User: A methionine juts from a helix at this site on an alphaproteobacterial phospholipase/carboxylesterase/thioesterase domain-containing protein. How does the minibinder meet it?

Target: MATTILTGPRRAPTSGQSPKGLVVSLHGYGSNGDDLISLAPYWDRLLPDVQFSSPNAPTQVPSFGAMYQWFAIESMDPVHLAKGAKEAAPLLEAFLEAEMARFNVTKAQTALVGFSQGTMMALQVGLASKEAYAGILGFSGALVGNPDLASKPPVLLVHGDQDDVVPLAASQMAQQFLSQAGLDARLHVSPRAAHTIAMDGLQLGGAFLARVLKGA

Starting binder: MKKVKYKREGDLLVAKNIIFKDGEVDYNIENLMLGRLKSGKYWLVAFVRVEEDGKIKYYNLMWFSDKIEDFLDEDDVEEKVVEAVKELQKL

Modelled complex:
Amino acid sequence: MATTILTGPRRAPTSGQSPKGLVVSLHGYGSNGDDLISLAPYWDRLLPDVQFSSPNAPTQVPSFGAMYQWFAIESMDPVHLAKGAKEAAPLLEAFLEAEMARFNVTKAQTALVGFSQGTMMALQVGLASKEAYAGILGFSGALVGNPDLASKPPVLLVHGDQDDVVPLAASQMAQQFLSQAGLDARLHVSPRAAHTIAMDGLQLGGAFLARVLKGA
Amino acid sequence: MKKVKYKREGDLLVAKNIIFKDGEVDYNIENLMLGRLKSGKYWLVAFVRVEEDGKIKYYNLMWFSDKIEDFLDEDDVEEKVVEAVKELQKL
């Protein structure tokens, strides 16, 4: 039986050394890995020994060319989102295992980054892992379903207060849920930002990644 | 026919601690927030404590609707929560 392994752009460590850490960036609905790999240059000074990988999600969005989705969005209902994330999780897990093997890094040396639907995927897979990832950085997303909390990685959520696609309340409730479950979960609100990654969040995200991947 | 007792907090409507039962299962909607997107679509976010057989689980739930009326009747909100929790437990 063959397992499909996702593909997508990669960016090698700027130091030229073998990777001491891995950042996997997960794009939102109707986007692609090229969009998310473009964040890596903003973090080069903080993460010179880190490999960046940004897979394309498994399914193309019809009519949009090289644009992808982790799961179809037929409804924003909590059950539909949870089912979609759970059904897509095995493909992301297979990619992560292959990528960690490719670069000879462990989960403790790997951080997950998501935007929008990609944050739903990062939380679904990252929190359900028995071995903790180094950290989860979630932009403009939500915690969907009731994932098994099999480990307690540090989590930073970032959300614009003018988000007109996913309300800020989604990250507020996710942060509350995770903190109540005993995780170090924090939320940064980007003032006057909509459904996007604003510069303040991008900078705080980089500092978070440097902190959780130090010594990677 | 009971209406959710929302309080206005800025641009949001917020209710806390809506306690009810479904059979032997105890629910507390500890925090319920209702707001509106620029598009005019309404959203409802619920943080829910569920206790069954001495075990406690928490849920984050989110809905969207074109009609604010879908989020005003307390019985309707309770039914949305119960239905979502039961379906999530099957996953």

Advisor: Its strands cover that residue, Met173, and the target's nearby Pro167, Ala169 and Phe177, while a helix reaches target Val79. Every structure and binding effect here is computed, not measured. Each design is compared with its parent, the best binder so far.

User: Binder Met33 touches target Ala169 and Met173. What does M33Y do?

Advisor: It is predicted to impair binding. Tyrosine reaches the same residues, but its rigid ring may fit them less well.

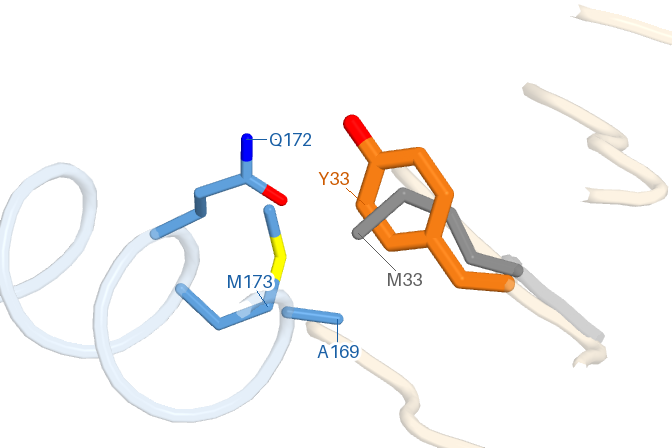
M33Y, with the old side chain gray, the new one orange, and target Ala169, Gln172 and Met173 blue. Only one of the repeated predictions is pictured each time, with dashes for its possible hydrogen bonds; the discussion ignores those that don't recur across predictions.

User: And F47Y? Phe47 lies against target Met173, Gln176, Phe177 and Gln180.

Advisor: Predicted affinity is about the same. The packing persists, and new hydrogen bonds, from Tyr47 to Gln180 and from binder Asn60 to target Gly145, bring no evident benefit.

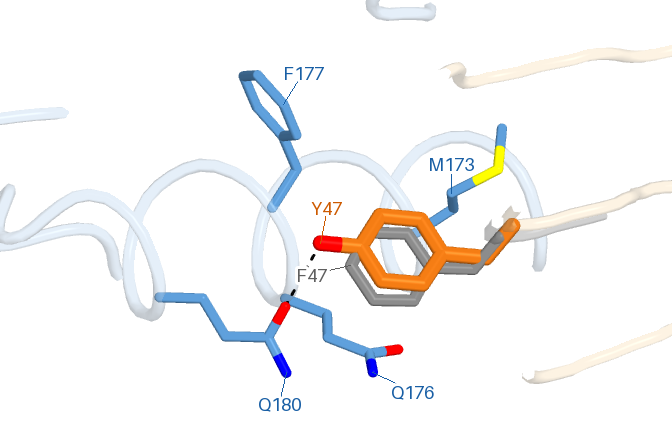
F47Y beside target Met173, Gln176, Phe177 and Gln180.

User: What about replacing that ring through F47M?

Advisor: This design ranks higher and becomes the parent. Met47 keeps all those partners but Gln180, and binder Asn31 gains a hydrogen bond to target Gln176. A flexible chain may let the sheet settle against the helix.

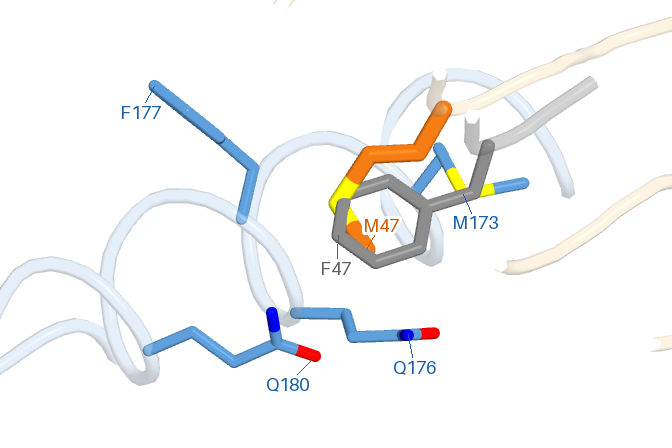
F47M with target Met173, Gln176, Phe177 and Gln180.

User: Binder Val45 touches target Ala169 and Met173, and Leu61 meets target Pro78. How does V45I with L61D fare?

Advisor: It ranks far lower, with no reliable bound arrangement. Burying a charge against proline could be costly, though isoleucine might also crowd the helix.

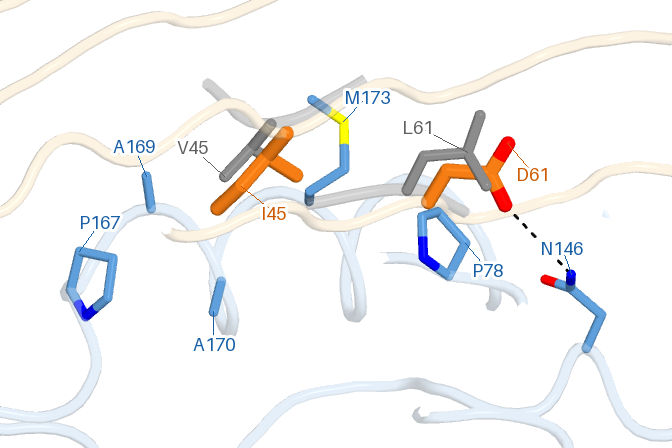
V45I and L61D near target Pro78, Asn146, Pro167, Ala169, Ala170 and Met173.

User: Tyr59 rests on target Asn146. Does Y59F matter?

Advisor: The ranking hardly moves. Phenylalanine keeps the contact, suggesting that the hydroxyl is dispensable.

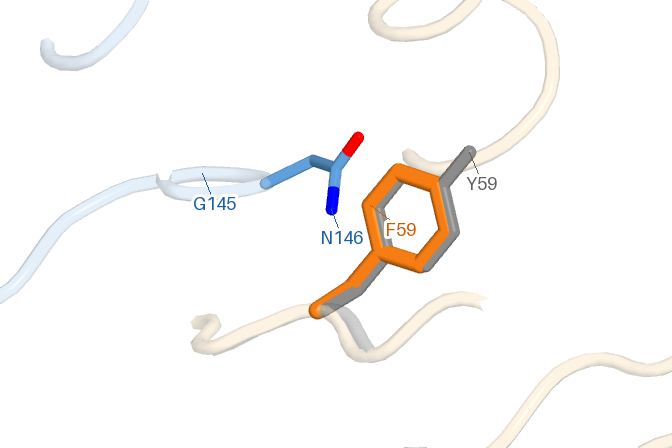
Y59F beside target Gly145 and Asn146.

User: What about L88F, where leucine meets target Val79 and Gly145?

Advisor: Predicted affinity is lower. The ring also reaches target Pro78 and Ala82, but binder Leu91 loses its backbone hydrogen bond to target Lys86. The bulk may displace the binder's tail.

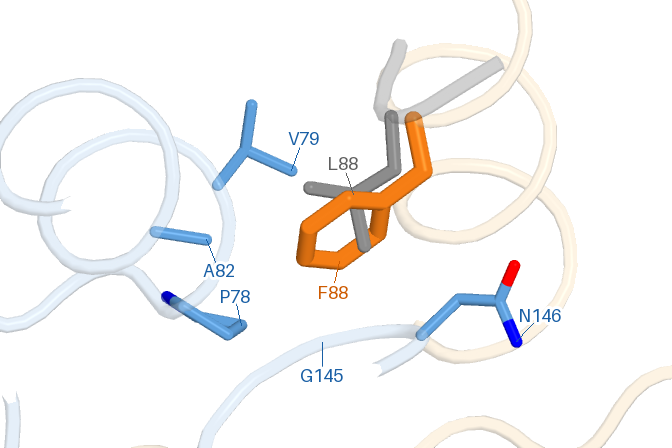
L88F among target Pro78, Val79, Ala82, Gly145 and Asn146.

User: Lys57 grazes target Asn146, and Met62 contacts target Pro167. What happens with K57R plus M62W?

Advisor: The pair is predicted to impair binding severely, and the binder's placement becomes uncertain. Tryptophan may be too large, but its effect cannot be separated from arginine's.

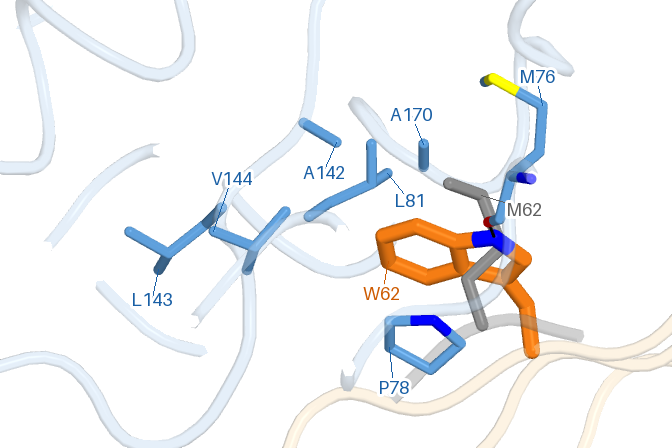
M62W with target Met76, Pro78, Leu81, Ala142, Leu143, Val144 and Ala170.

User: Returning to Met33, over target Ala169 and Met173, how does M33F do?

Advisor: It ranks lower. Phenylalanine leaves both partners and only brushes target Gln176, which loses its hydrogen bond to binder Asn31. Like tyrosine, it seems less suited here than a pliable chain.

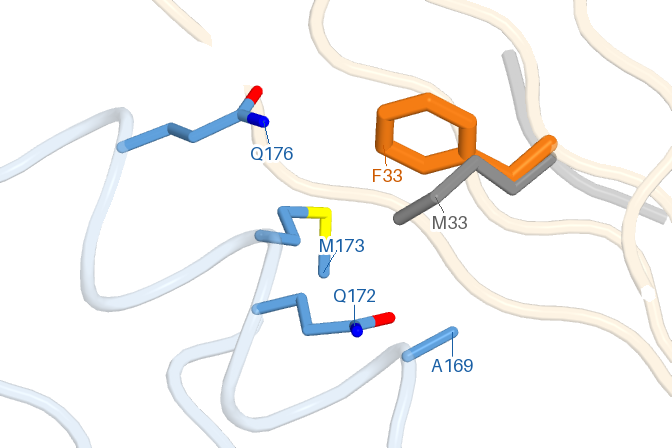
M33F near target Ala169, Gln172, Met173 and Gln176.

User: And Y59T with W63D? The original rings touch target Asn146 and Pro78, respectively.

Advisor: Predicted affinity is much lower, and no dependable complex emerges. Trading the ring against Pro78 for a charge is a plausible cause, although losing Tyr59 may contribute.

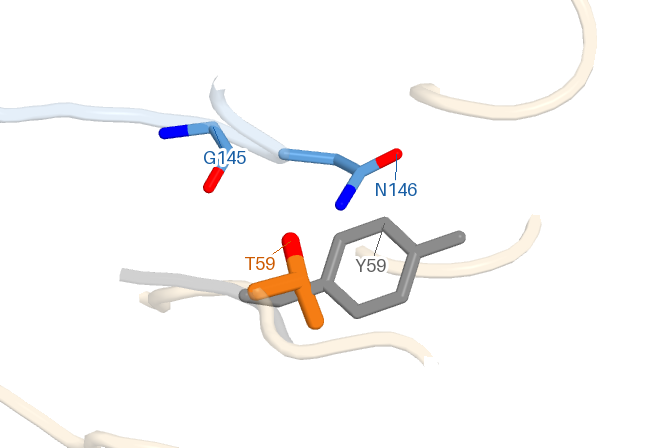
Y59T, overlaid on the parent's pose, beside target Gly145 and Asn146.

User: Tyr58 touches target Phe177, and its backbone hydrogen-bonds to target Asn146. What follows from Y58H?

Advisor: The design ranks lower. Both interactions survive, and binder Lys38 and Ser39 gain backbone bonds to target Asp164, so the contacts do not explain the drop.

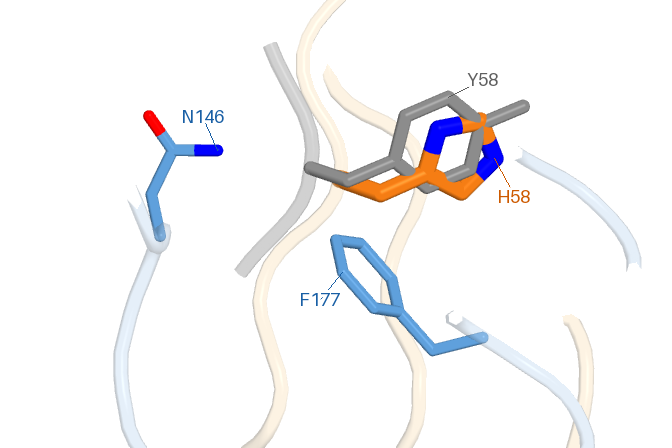
Y58H with target Asn146 and Phe177.

User: What does K57S do to the lysine that skims target Asn146?

Advisor: Shortening it is predicted to improve binding, and the mutation is carried forward. Serine also scarcely reaches Asn146, leaving the reason unclear.

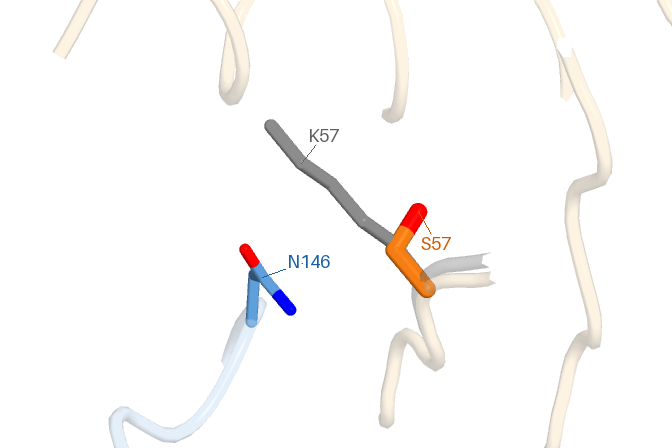
K57S beside target Asn146.

User: Met47 now touches target Met173 and Phe177, and Met62 meets target Pro167. How about M47S with M62Y?

Advisor: That ranks far lower. Ser47 loses Phe177, while Tyr62 leaves Pro167 for target Ala142, Leu143, Val144 and Ala170, hydrogen-bonding to the Leu143 backbone. Lost nonpolar cover, an intrusive ring or both could be responsible.

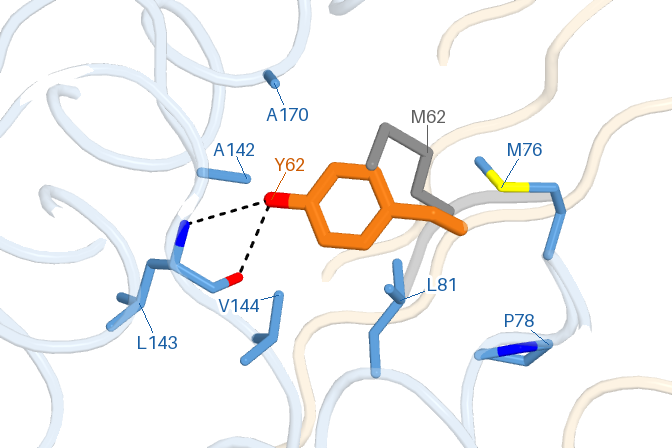
M62Y among target Met76, Pro78, Leu81, Ala142, Leu143, Val144 and Ala170.

User: Glu87 contacts target Val79, while Leu91 touches target Lys83 and bonds through its backbone to target Lys86. What do E87R and L91V do?

Advisor: Together they leave predicted affinity essentially unchanged. Arg87 adds a salt bridge to target Asp77, but the Lys86 bond disappears, so gain and loss may cancel.

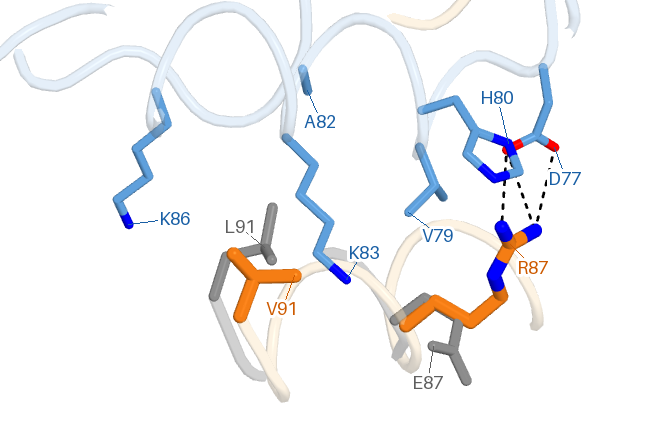
E87R and L91V near target Asp77, Val79, His80, Ala82, Lys83 and Lys86.

User: And N31Y with L61V? Asn31 touches target Met173 and bonds to Gln176, and Leu61 rests on target Pro78.

Advisor: These are predicted to impair binding. Tyr31 touches both partners without the hydrogen bond, and Val61 still reaches Pro78. The missing bond or valine's shorter reach might account for it.

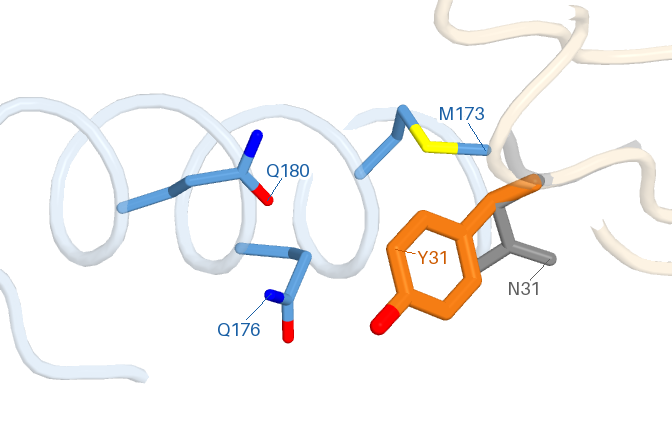
N31Y beside target Met173, Gln176 and Gln180.

User: Glu30 hydrogen-bonds to target Gln180, and Glu87 lies against target Val79. Where does E30L with E87D rank?

Advisor: Lower than the parent. Asp87 retains Val79, but Leu30 finds no lasting partner. The lost bond is a likely cost, though neither mutation is assessed alone.

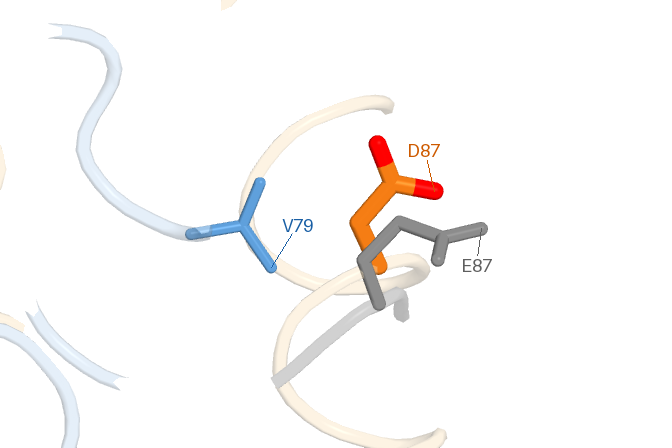
E87D beside target Val79.

User: Trp43 covers target Pro167 and Ala169. Asn60 touches target Leu143 and Phe177 and pairs backbones with Gly145. What about W43F plus N60I?

Advisor: Predicted affinity is higher, making this the parent. Those contacts all remain, Ile60 adds target Pro147, and binder Met33 adds target Gln172. Isoleucine probably suits its nonpolar neighbors better than an amide does, but the credit belongs to the pair.

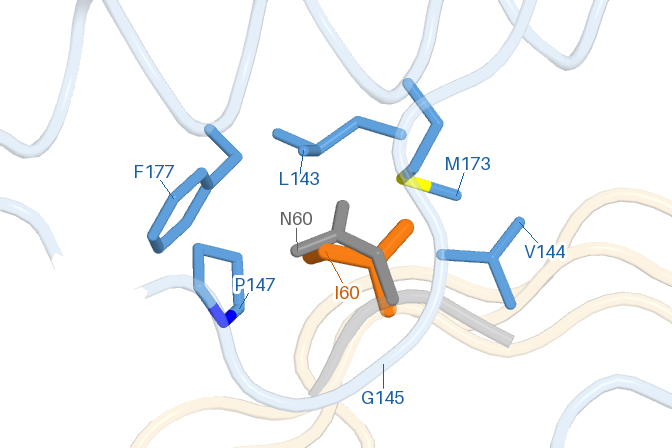
N60I among target Leu143, Val144, Gly145, Pro147, Met173 and Phe177.

User: What if I60M changes that isoleucine, alongside L37F, where leucine touches target Asp164 and Pro167?

Advisor: The design ranks about level. Phe37 adds target Asp163 and Val166, and Met60 adds target Val144 and Met173. Binder Met62 slips off Pro167, perhaps offsetting the extra packing.

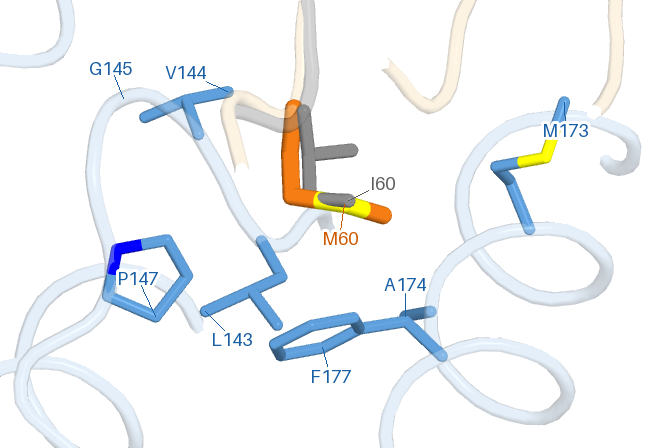
I60M with target Leu143, Val144, Gly145, Pro147, Met173, Ala174 and Phe177.

User: Asn31 still touches target Met173 and bonds to Gln176. How does N31T compare?

Advisor: Predicted binding is much the same. Threonine preserves both interactions, so another small polar residue appears adequate.

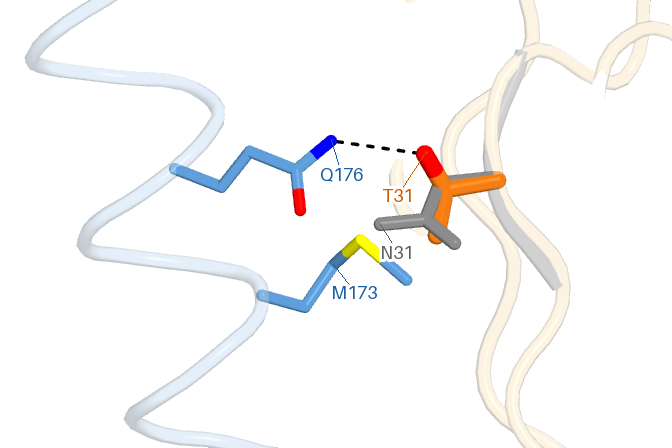
N31T beside target Met173 and Gln176.

User: Which design is best overall, and what does this target want?

Advisor: The one carrying W43F, F47M, K57S and N60I ranks far higher than the start, with a confidently modelled interface.

Final binder: MKKVKYKREGDLLVAKNIIFKDGEVDYNIENLMLGRLKSGKYFLVAMVRVEEDGKISYYILMWFSDKIEDFLDEDDVEEKVVEAVKELQKL

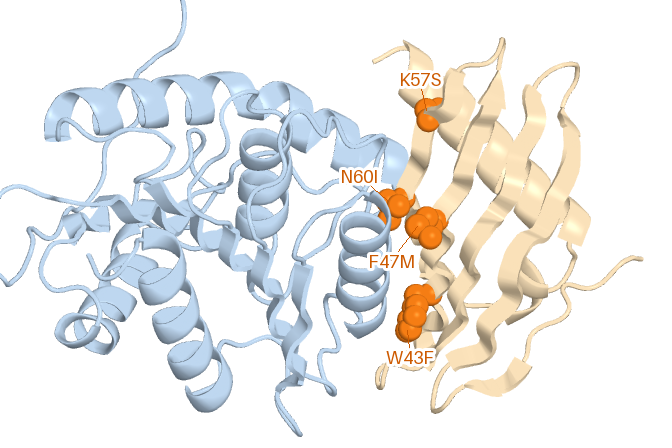
The final complex, with the target pale blue, the binder pale orange and the mutated side chains as orange spheres.

The predictions favor a nonpolar binder face over target Pro167, Ala169, Met173 and Phe177: flexible methionines at 33 and 47, Val45, and Phe43 together with Ile60. Binder Leu61 and Trp63 cover target Pro78, while binder Met62 and Phe64 meet Pro167. Around this core, they favor tyrosine at 58, leucine at 88, serine at 57, and hydrogen-bonding side chains at 30 and 31 for target Gln180 and Gln176.

They disfavor aromatic rings at binder positions 33 and 88, and histidine at 58. Aspartate at 61 or 63, large rings at 62 and serine at 47 also look risky, though that evidence comes only from paired mutations. Extra contacts alone do not ensure higher predicted affinity.